The target is a toxin from Alishewanella, or possibly one domain of it: MSQTKSALYRVTPRAKEDLINIARYTEASWGRAQRNLYLKQLEQRFAWLAANPHLGKARPEIADGFYSFPQGQHIIFYLISGRCIDVIGVPHQEMDIDGYFKN

The starting binder is a nanobody of 126 residues: QVQLQESGGGLVQAGGSLTLSCAVSGLDIEYNDMGWFRQAPGKEREFVAAIRGLSDSTYYTDSVKGRFTISRDNAKNTVFLQMNSLKPEDTAVYYCAAAEVILGPRYYSEGYYDYWGQGTQVTVSS

The two are predicted to dock like this:
Amino acid sequence: MSQTKSALYRVTPRAKEDLINIARYTEASWGRAQRNLYLKQLEQRFAWLAANPHLGKARPEIADGFYSFPQGQHIIFYLISGRCIDVIGVPHQEMDIDGYFKN
Amino acid sequence: QVQLQESGGGLVQAGGSLTLSCAVSGLDIEYNDMGWFRQAPGKEREFVAAIRGLSDSTYYTDSVKGRFTISRDNAKNTVFLQMNSLKPEDTAVYYCAAAEVILGPRYYSEGYYDYWGQGTQVTVSS
């Protein structure tokens, strides 16, 4: 069964907050052009993961069905939901992951 | 309360140019995906262009590529659609739209957008 182009992934509200913080930090540190490039790379990776959801690292120690994949200085956490993925968060690679998911 | 107000529509000769504006309140366009749609008489509303929050990536329907440019001014919280080389087939009511989500794959779909303006008429005469 072919996937529709329009239903491959969703970006959760928590992931949106992470992306806003990434954009602010990246622009302040390296300028708008680098911000735009990095955010485009993240978008492309989300689409790639939606098409290749099992290529990420399974993270059952966090919760059943969680996966992660590194991108740049961040880690993309996602959940596989039927034929699409939910991008749950994009914390910095140095962040305390246990604390991040406990809120 | 999110409000979108389009302006800049009007009557223009074929081959001419027009700039549409969409003033946004209640939502920060820097952090949200924005789009333009149009509806010609007797037709369904169709996607024209989108601009991503954060990354400024742009997307266009095939029939307007090379002629239309979507842009934004974050300081004025305003989105623009520059329309060049206008054709009678571009005659439509143009709508601005905003999504609370960001970077999702379905930016070309009406259902992706949560907020809509009332539209502005563009009429291209031969």
């Amino acid at each position: 069964m072919s996937q529709t182009k329009s239903a491959l992934y969703r970006v959760t509200p928590r992931a949106k907050e992470d992306l806003i913080n990434i954009a602010r930090y990246t622009e302040a540190s390296w300028g708008r052009a680098q911000r735009n490039l990095y955010l485009k790379q993240l978008e492309q990776r989300f689409a790639w993961l939606a098409a290749n959801p099992h290529l990420g690292k399974a993270r059952p120690e966090i919760a059943d069905g969680f996966y992660s994949f590194p991108q740049g200085q961040h880690i993309i956490f996602y959940l596989i939901s039927g034929r699409c993925i939910d991008v749950i968060g994009v914390p910095h690679q140095e962040m305390d992951i246990d604390g991040y998911f406990k809120n | 309360q999110v409000q979108l107000q389009e302006s800049g529509g009007g009557l223009v000769q074929a081959g001419g140019s027009l700039t549409l504006s969409c003033a946004v309140s209640g939502l920060d366009i820097e952090y949200n995906d924005m789009g333009w749609f149009r509806q010609a008489p007797g037709k369904e509303r169709e996607f024209v262009a989108a601009i991503r929050g954060l990354s400024d990536s742009t997307y266009y329907t095939d029939s307007v590529k090379g002629r239309f440019t979507i842009s934004r001014d974050n300081a004025k919280n305003t989105v623009f659609l520059q329309m060049n080389s206008l054709k009678p087939e571009d005659t439509a009511v143009y709508y601005c739209a905003a999504a609370e989500v960001i970077l999702g794959p379905r930016y070309y779909s009406e259902g992706y957008y949560d907020y809509w303006g009332q539209g502005t008429q563009v009429t291209v005469s031969s």

Residues are numbered sequentially along each chain, not by an antibody scheme. All structures here are modeled, so every effect on binding is a prediction rather than a measurement.

The nanobody sits mainly against the target's helices. In CDR1, Tyr31 lies on target Ile20 and Arg24. In CDR2, Leu54 rests on target Leu19, Ile20, Ala23 and Leu39, while Arg52 and Asp56 form salt bridges with target Glu43 and Arg35, respectively. CDR3 reaches target Lys16 and the strand carrying Tyr9. Each trial mutates the best design so far, called the template.

How does Ser55→Thr/Asp56→Glu affect the starting binder? The variant is predicted to outperform it by a wide margin and becomes the template. Thr55 keeps serine's contact with target Leu39 and adds Lys40. The longer Glu56 moves its salt bridge from target Arg35 to Arg32, and now packs against target Asn36 as well as hydrogen-bonding to it. Both side chains gain a carbon, which may fill this edge of the interface better, though their effects cannot be separated.

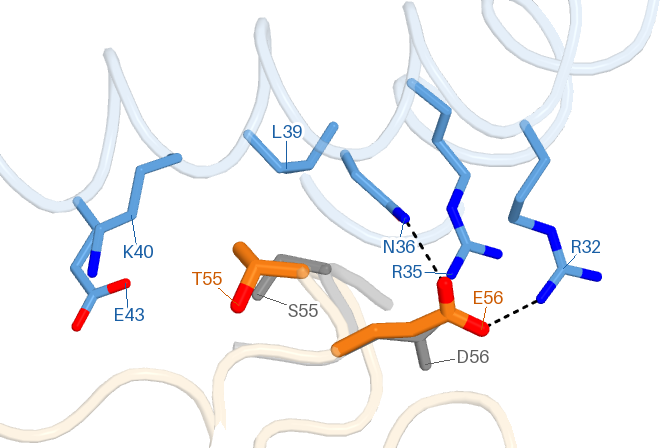
Ser55→Thr/Asp56→Glu near target Arg32, Arg35, Asn36, Leu39 and Lys40, with old side chains gray, new ones orange and target residues blue. Only one of the repeated predictions is pictured each time, with dashes for its possible hydrogen bonds; the text goes by what most predictions agree on, which may be fewer bonds.

Does Glu56→Asp/Arg106→Gly give the target a stronger partner than the template? No, a weaker one is predicted. Asp56 bridges both target Arg32 and Arg35, but Gly106 loses arginine's packing against target Leu8. The extra salt bridge evidently falls short, perhaps because glycine removes a contact and loosens CDR3.

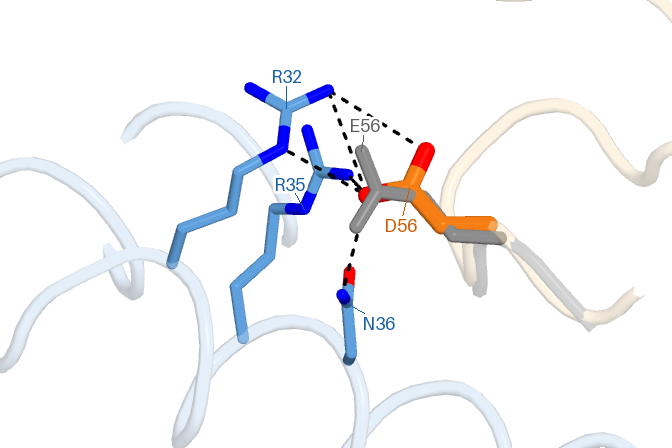
Glu56→Asp with target Arg32, Arg35 and Asn36.

Would Leu103→Arg/Arg106→Leu be a step backward? No, in the model it is more like standing still, and the template stays. Leu103 touched target Glu43 and made a backbone hydrogen bond to Tyr9, whereas Arg103 lies against target Arg10. Leu106 takes over the contact with target Leu8. Gains and losses along the strand seem to cancel.

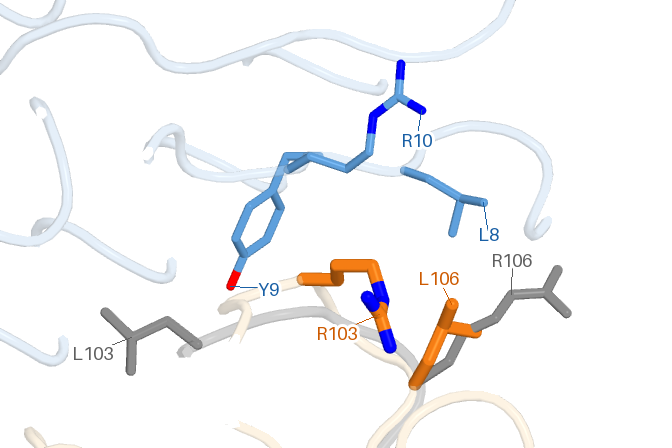
Leu103→Arg/Arg106→Leu beside target Leu8, Tyr9 and Arg10, with the old binder overlaid on the new pose.

What happens to predicted affinity with Tyr31→Glu/Gly53→Ser? It falls. Glu31 still touches target Ile20 and replaces tyrosine's packing and hydrogen bond at Arg24 with a salt bridge. Ser53 loses glycine's backbone hydrogen bond to target Arg35, and the binder's Glu30 and Glu100 each lose a salt bridge. The new charge pair apparently cannot offset these losses.

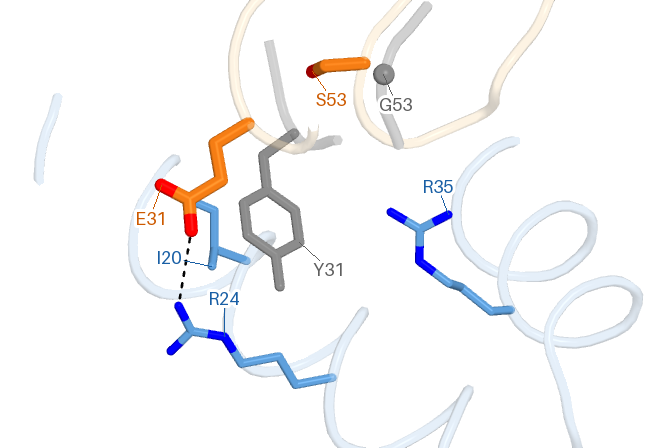
Tyr31→Glu/Gly53→Ser with target Ile20, Arg24 and Arg35.

How does Tyr31→His/Ile102→Ser compare with the template? It is predicted to underperform it. His31 keeps target Ile20 but lets go of Arg24. In CDR3, Ile102 covered target Lys16 and Leu19, while the small, polar serine reaches only Lys16. Lost hydrophobic contact is a plausible cause.

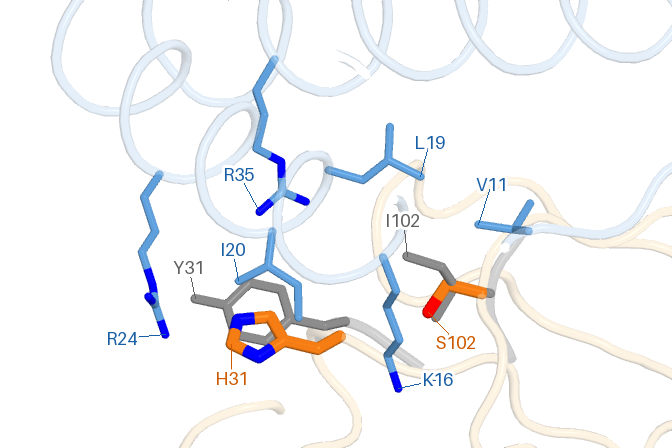
Tyr31→His/Ile102→Ser with target Lys16, Leu19, Ile20 and Arg24.

Could Tyr31→Asn/Tyr59→Phe/Tyr108→Asp make a stronger partner? No, the model suggests a roughly equivalent one, and the template stays. Asn31 also keeps target Ile20 and gives up Arg24. Phe59 in CDR2 lacks the hydroxyl that bonded to target Lys40, and position 108 makes no lasting contact either way. These tyrosine contacts look dispensable, which points toward Ser102 as the previous trial's problem.

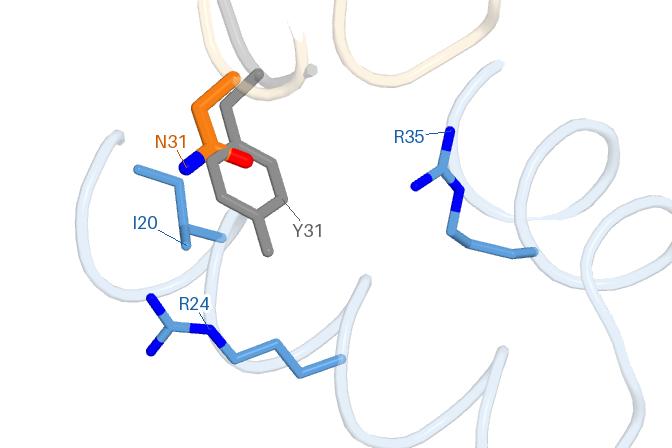
Tyr31→Asn with target Ile20, Arg24 and Arg35.

Would Gly53→Trp/Val101→Phe set the binder back? No, it is a predicted step forward and becomes the template. Gly53 offered only a backbone hydrogen bond to target Arg35. Trp53 keeps that bond and lays its rings over target Lys16, Leu19 and Ile20, a largely nonpolar helical surface suited to a broad aromatic. Val101 only grazed target Val11, and Phe101 finds no steady partner, so tryptophan is the likelier contributor.

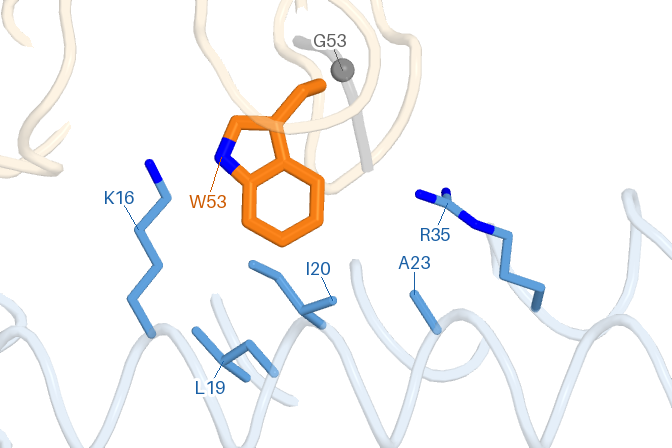
Gly53→Trp with target Lys16, Leu19, Ile20 and Arg35.

How does predicted affinity change with Trp53→Gly/Arg106→Leu? It drops. Leu106 touches target Leu8 just as arginine did. Gly53 retains the backbone bond to target Arg35 but gives up the packing on Lys16, Leu19 and Ile20. The binder's Leu54 picks up target Ile20, apparently a poor substitute.

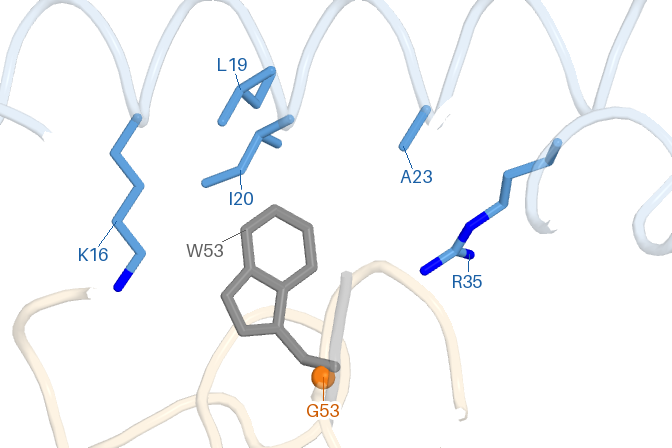
Trp53→Gly with target Lys16, Leu19, Ile20 and Arg35.

How does Trp53→Gly/Leu103→Arg measure up against the template? It is predicted to bind less well. Arg103 rests on target Arg10, as leucine does in this template. Gly53 again leaves the helical patch and now only brushes target Arg35, making the missing rings the likelier explanation.

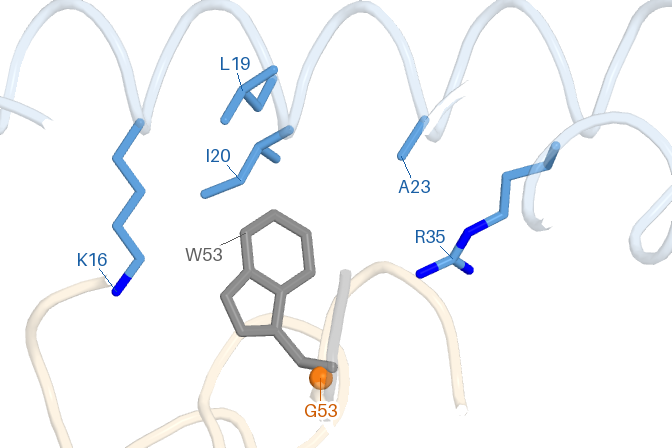
Trp53→Gly beside target Lys16, Leu19, Ile20, Ala23 and Arg35.

Does Trp53→Gly/Thr55→Ser offer the target a stronger partner? No, the model predicts a weaker one. Ser55 keeps threonine's contact with target Lys40, adds Leu39 and hydrogen-bonds to Glu43. Those additions do not seem to replace tryptophan's packing on target Lys16, Leu19 and Ile20.

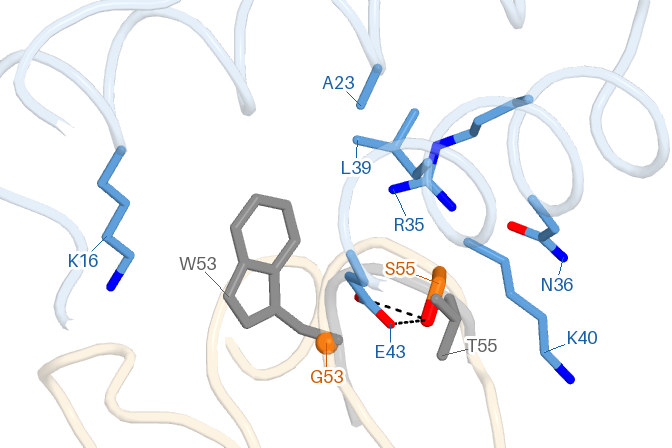
Trp53→Gly/Thr55→Ser with target Lys16, Arg35, Leu39, Lys40 and Glu43.

Is Tyr31→His/Leu54→Ile a step backward? No, predicted binding stays about level, and the template is kept. His31 loses target Arg24 but holds Ile20 and a backbone bond to Lys16. Ile54 reproduces leucine's packing on target Leu19, Leu39 and Glu43 and its backbone bond to Arg35. This site seems to accept either aliphatic shape.

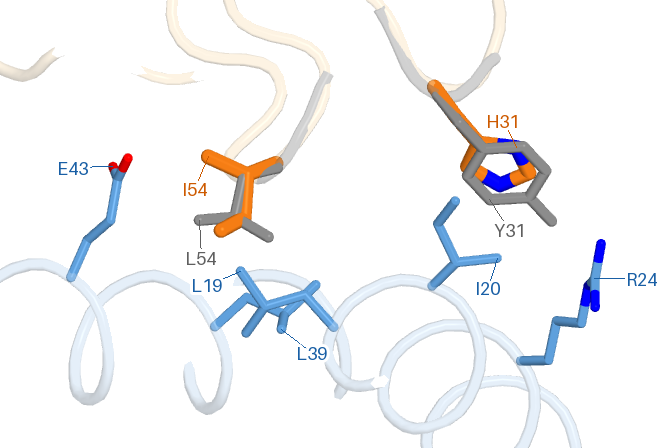
Tyr31→His/Leu54→Ile with target Leu19, Ile20, Arg24, Leu39 and Glu43.

What does Trp53→Gly/Glu56→Asp/Glu100→Asp do to predicted affinity? It falls sharply. The tryptophan packing disappears, although Asp56 bridges target Arg32 and Arg35 and Asp100 keeps glutamate's backbone bond to target Lys16. The binder shifts its pose, and Tyr31 and Asn32 lose their hydrogen bonds to target Lys16. Shortening three side chains together may unseat it.

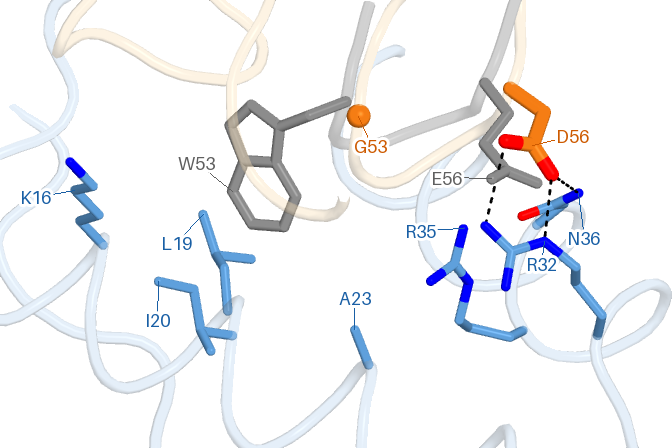
Trp53→Gly/Glu56→Asp with target Lys16, Leu19, Ile20, Arg32, Arg35 and Asn36.

How does Arg52→Leu/Leu103→Arg/Arg106→Leu fare against the template? It is expected to outperform it, and all three mutations are carried forward. Leu52 gives up the salt bridge to target Glu43 and makes no steady contact. Arg103 stays on target Arg10, Leu106 moves from target Leu8 to Lys5, Ser6 and Ala7, and the binder's Ile102 gains target Tyr9. CDR3 may fit this stretch better, but its two mutations were neutral together earlier, so Leu52 or the changed template could also matter.

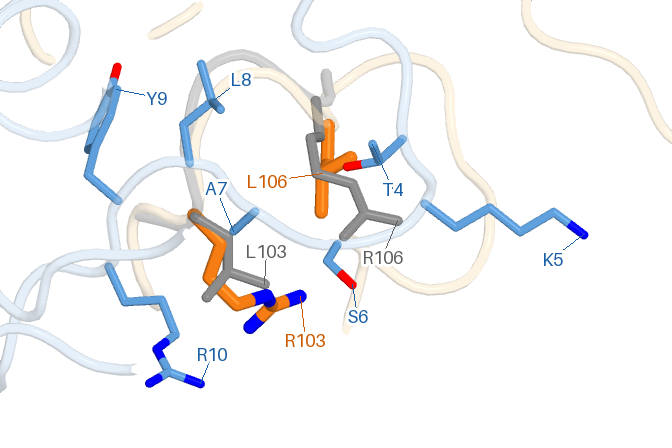
Leu103→Arg/Arg106→Leu along target Thr4 through Arg10.

Does Tyr31→Arg/Phe101→Trp/Gly104→Asn yield a stronger partner? No, a much weaker one is predicted. Where tyrosine packed on target Arg24, Arg31 brings a like charge. Trp101 touches target Pro13, as phenylalanine does in this template. Gly104 paired its backbone with target Leu8 and Tyr9, whereas Asn104 touches both but bonds only with Tyr9. Repulsion and disrupted strand pairing may both contribute.

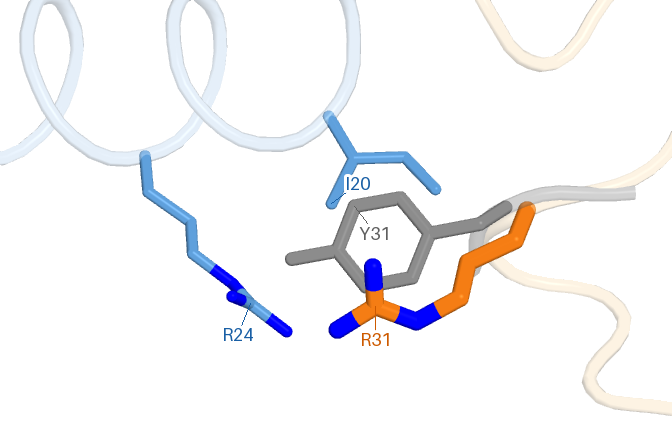
Tyr31→Arg with target Ile20 and Arg24.

Would Tyr31→Arg/Leu54→Tyr be a step back? Yes, modeled binding worsens. Arg31 again trades packing on target Arg24 for likely repulsion. Tyr54 keeps leucine's contacts with target Leu19, Leu39 and Glu43, but the binder's Trp53 loses its bond to target Arg35 and CDR3 loses touch with target Pro13. The bulkier ring could share the blame.

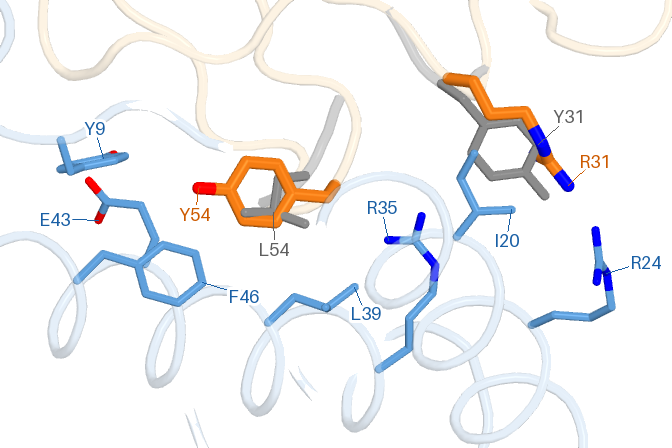
Tyr31→Arg/Leu54→Tyr with target Ile20, Arg24, Leu39 and Glu43.

Where does predicted affinity go with Tyr31→Lys/Ile102→Arg? It falls steeply. Lys31 likewise replaces packing on target Arg24 with a nearby positive charge. Arg102 gains a salt bridge to target Glu43 and a hydrogen bond to Tyr9, but loses isoleucine's packing on Tyr9 and Val11 and its backbone pairing with Val11. The polar contacts seem a poor exchange for a close fit to the strand.

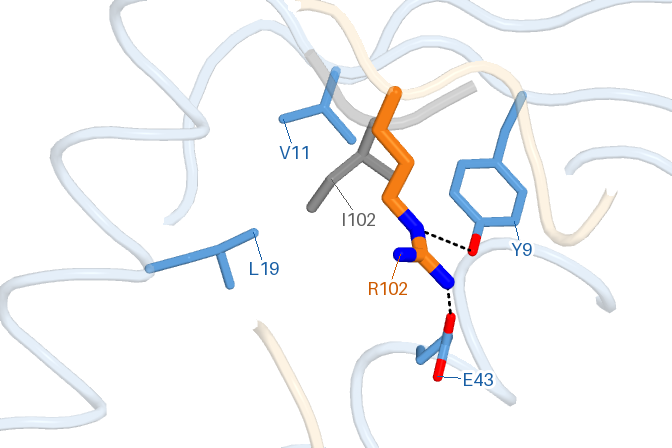
Ile102→Arg with target Tyr9, Val11, Leu19 and Glu43.

The best design overall carries Arg52→Leu/Gly53→Trp/Ser55→Thr/Asp56→Glu/Val101→Phe/Leu103→Arg/Arg106→Leu. It is predicted to bind far better than the starting design, with a confidently modeled interface.

Its sequence is: QVQLQESGGGLVQAGGSLTLSCAVSGLDIEYNDMGWFRQAPGKEREFVAAILWLTESTYYTDSVKGRFTISRDNAKNTVFLQMNSLKPEDTAVYYCAAAEFIRGPLYYSEGYYDYWGQGTQVTVSS

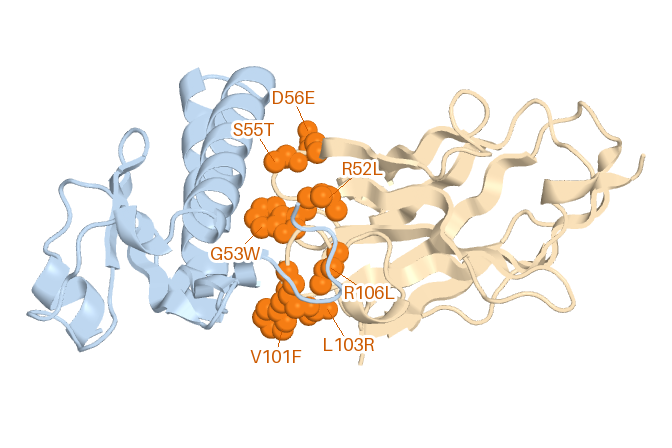
The final complex, with the target pale blue, the binder pale orange and side chains that differ from the start as orange spheres.

What does this target want from a binder? On its helices, the predictions favor tryptophan at binder position 53 over target Lys16, Leu19 and Ile20, and leucine or isoleucine at 54 against Leu19 and Leu39. They favor Thr55 and Glu56 as a pair, with the acid facing target Arg32. Along the target's strand, they favor hydrophobic Ile102, Gly104 for backbone pairing, and Leu106 near target Ala7, accompanied by Arg103 and Leu52. Position 31, on target Ile20, appears to tolerate tyrosine, histidine or asparagine.

The predictions argue against a positive charge at 31 beside target Arg24, a return to glycine at 53, and serine or arginine at 102, although each was tested only alongside other mutations. Overall, they favor preserving nonpolar packing and backbone pairing over trading them for extra salt bridges.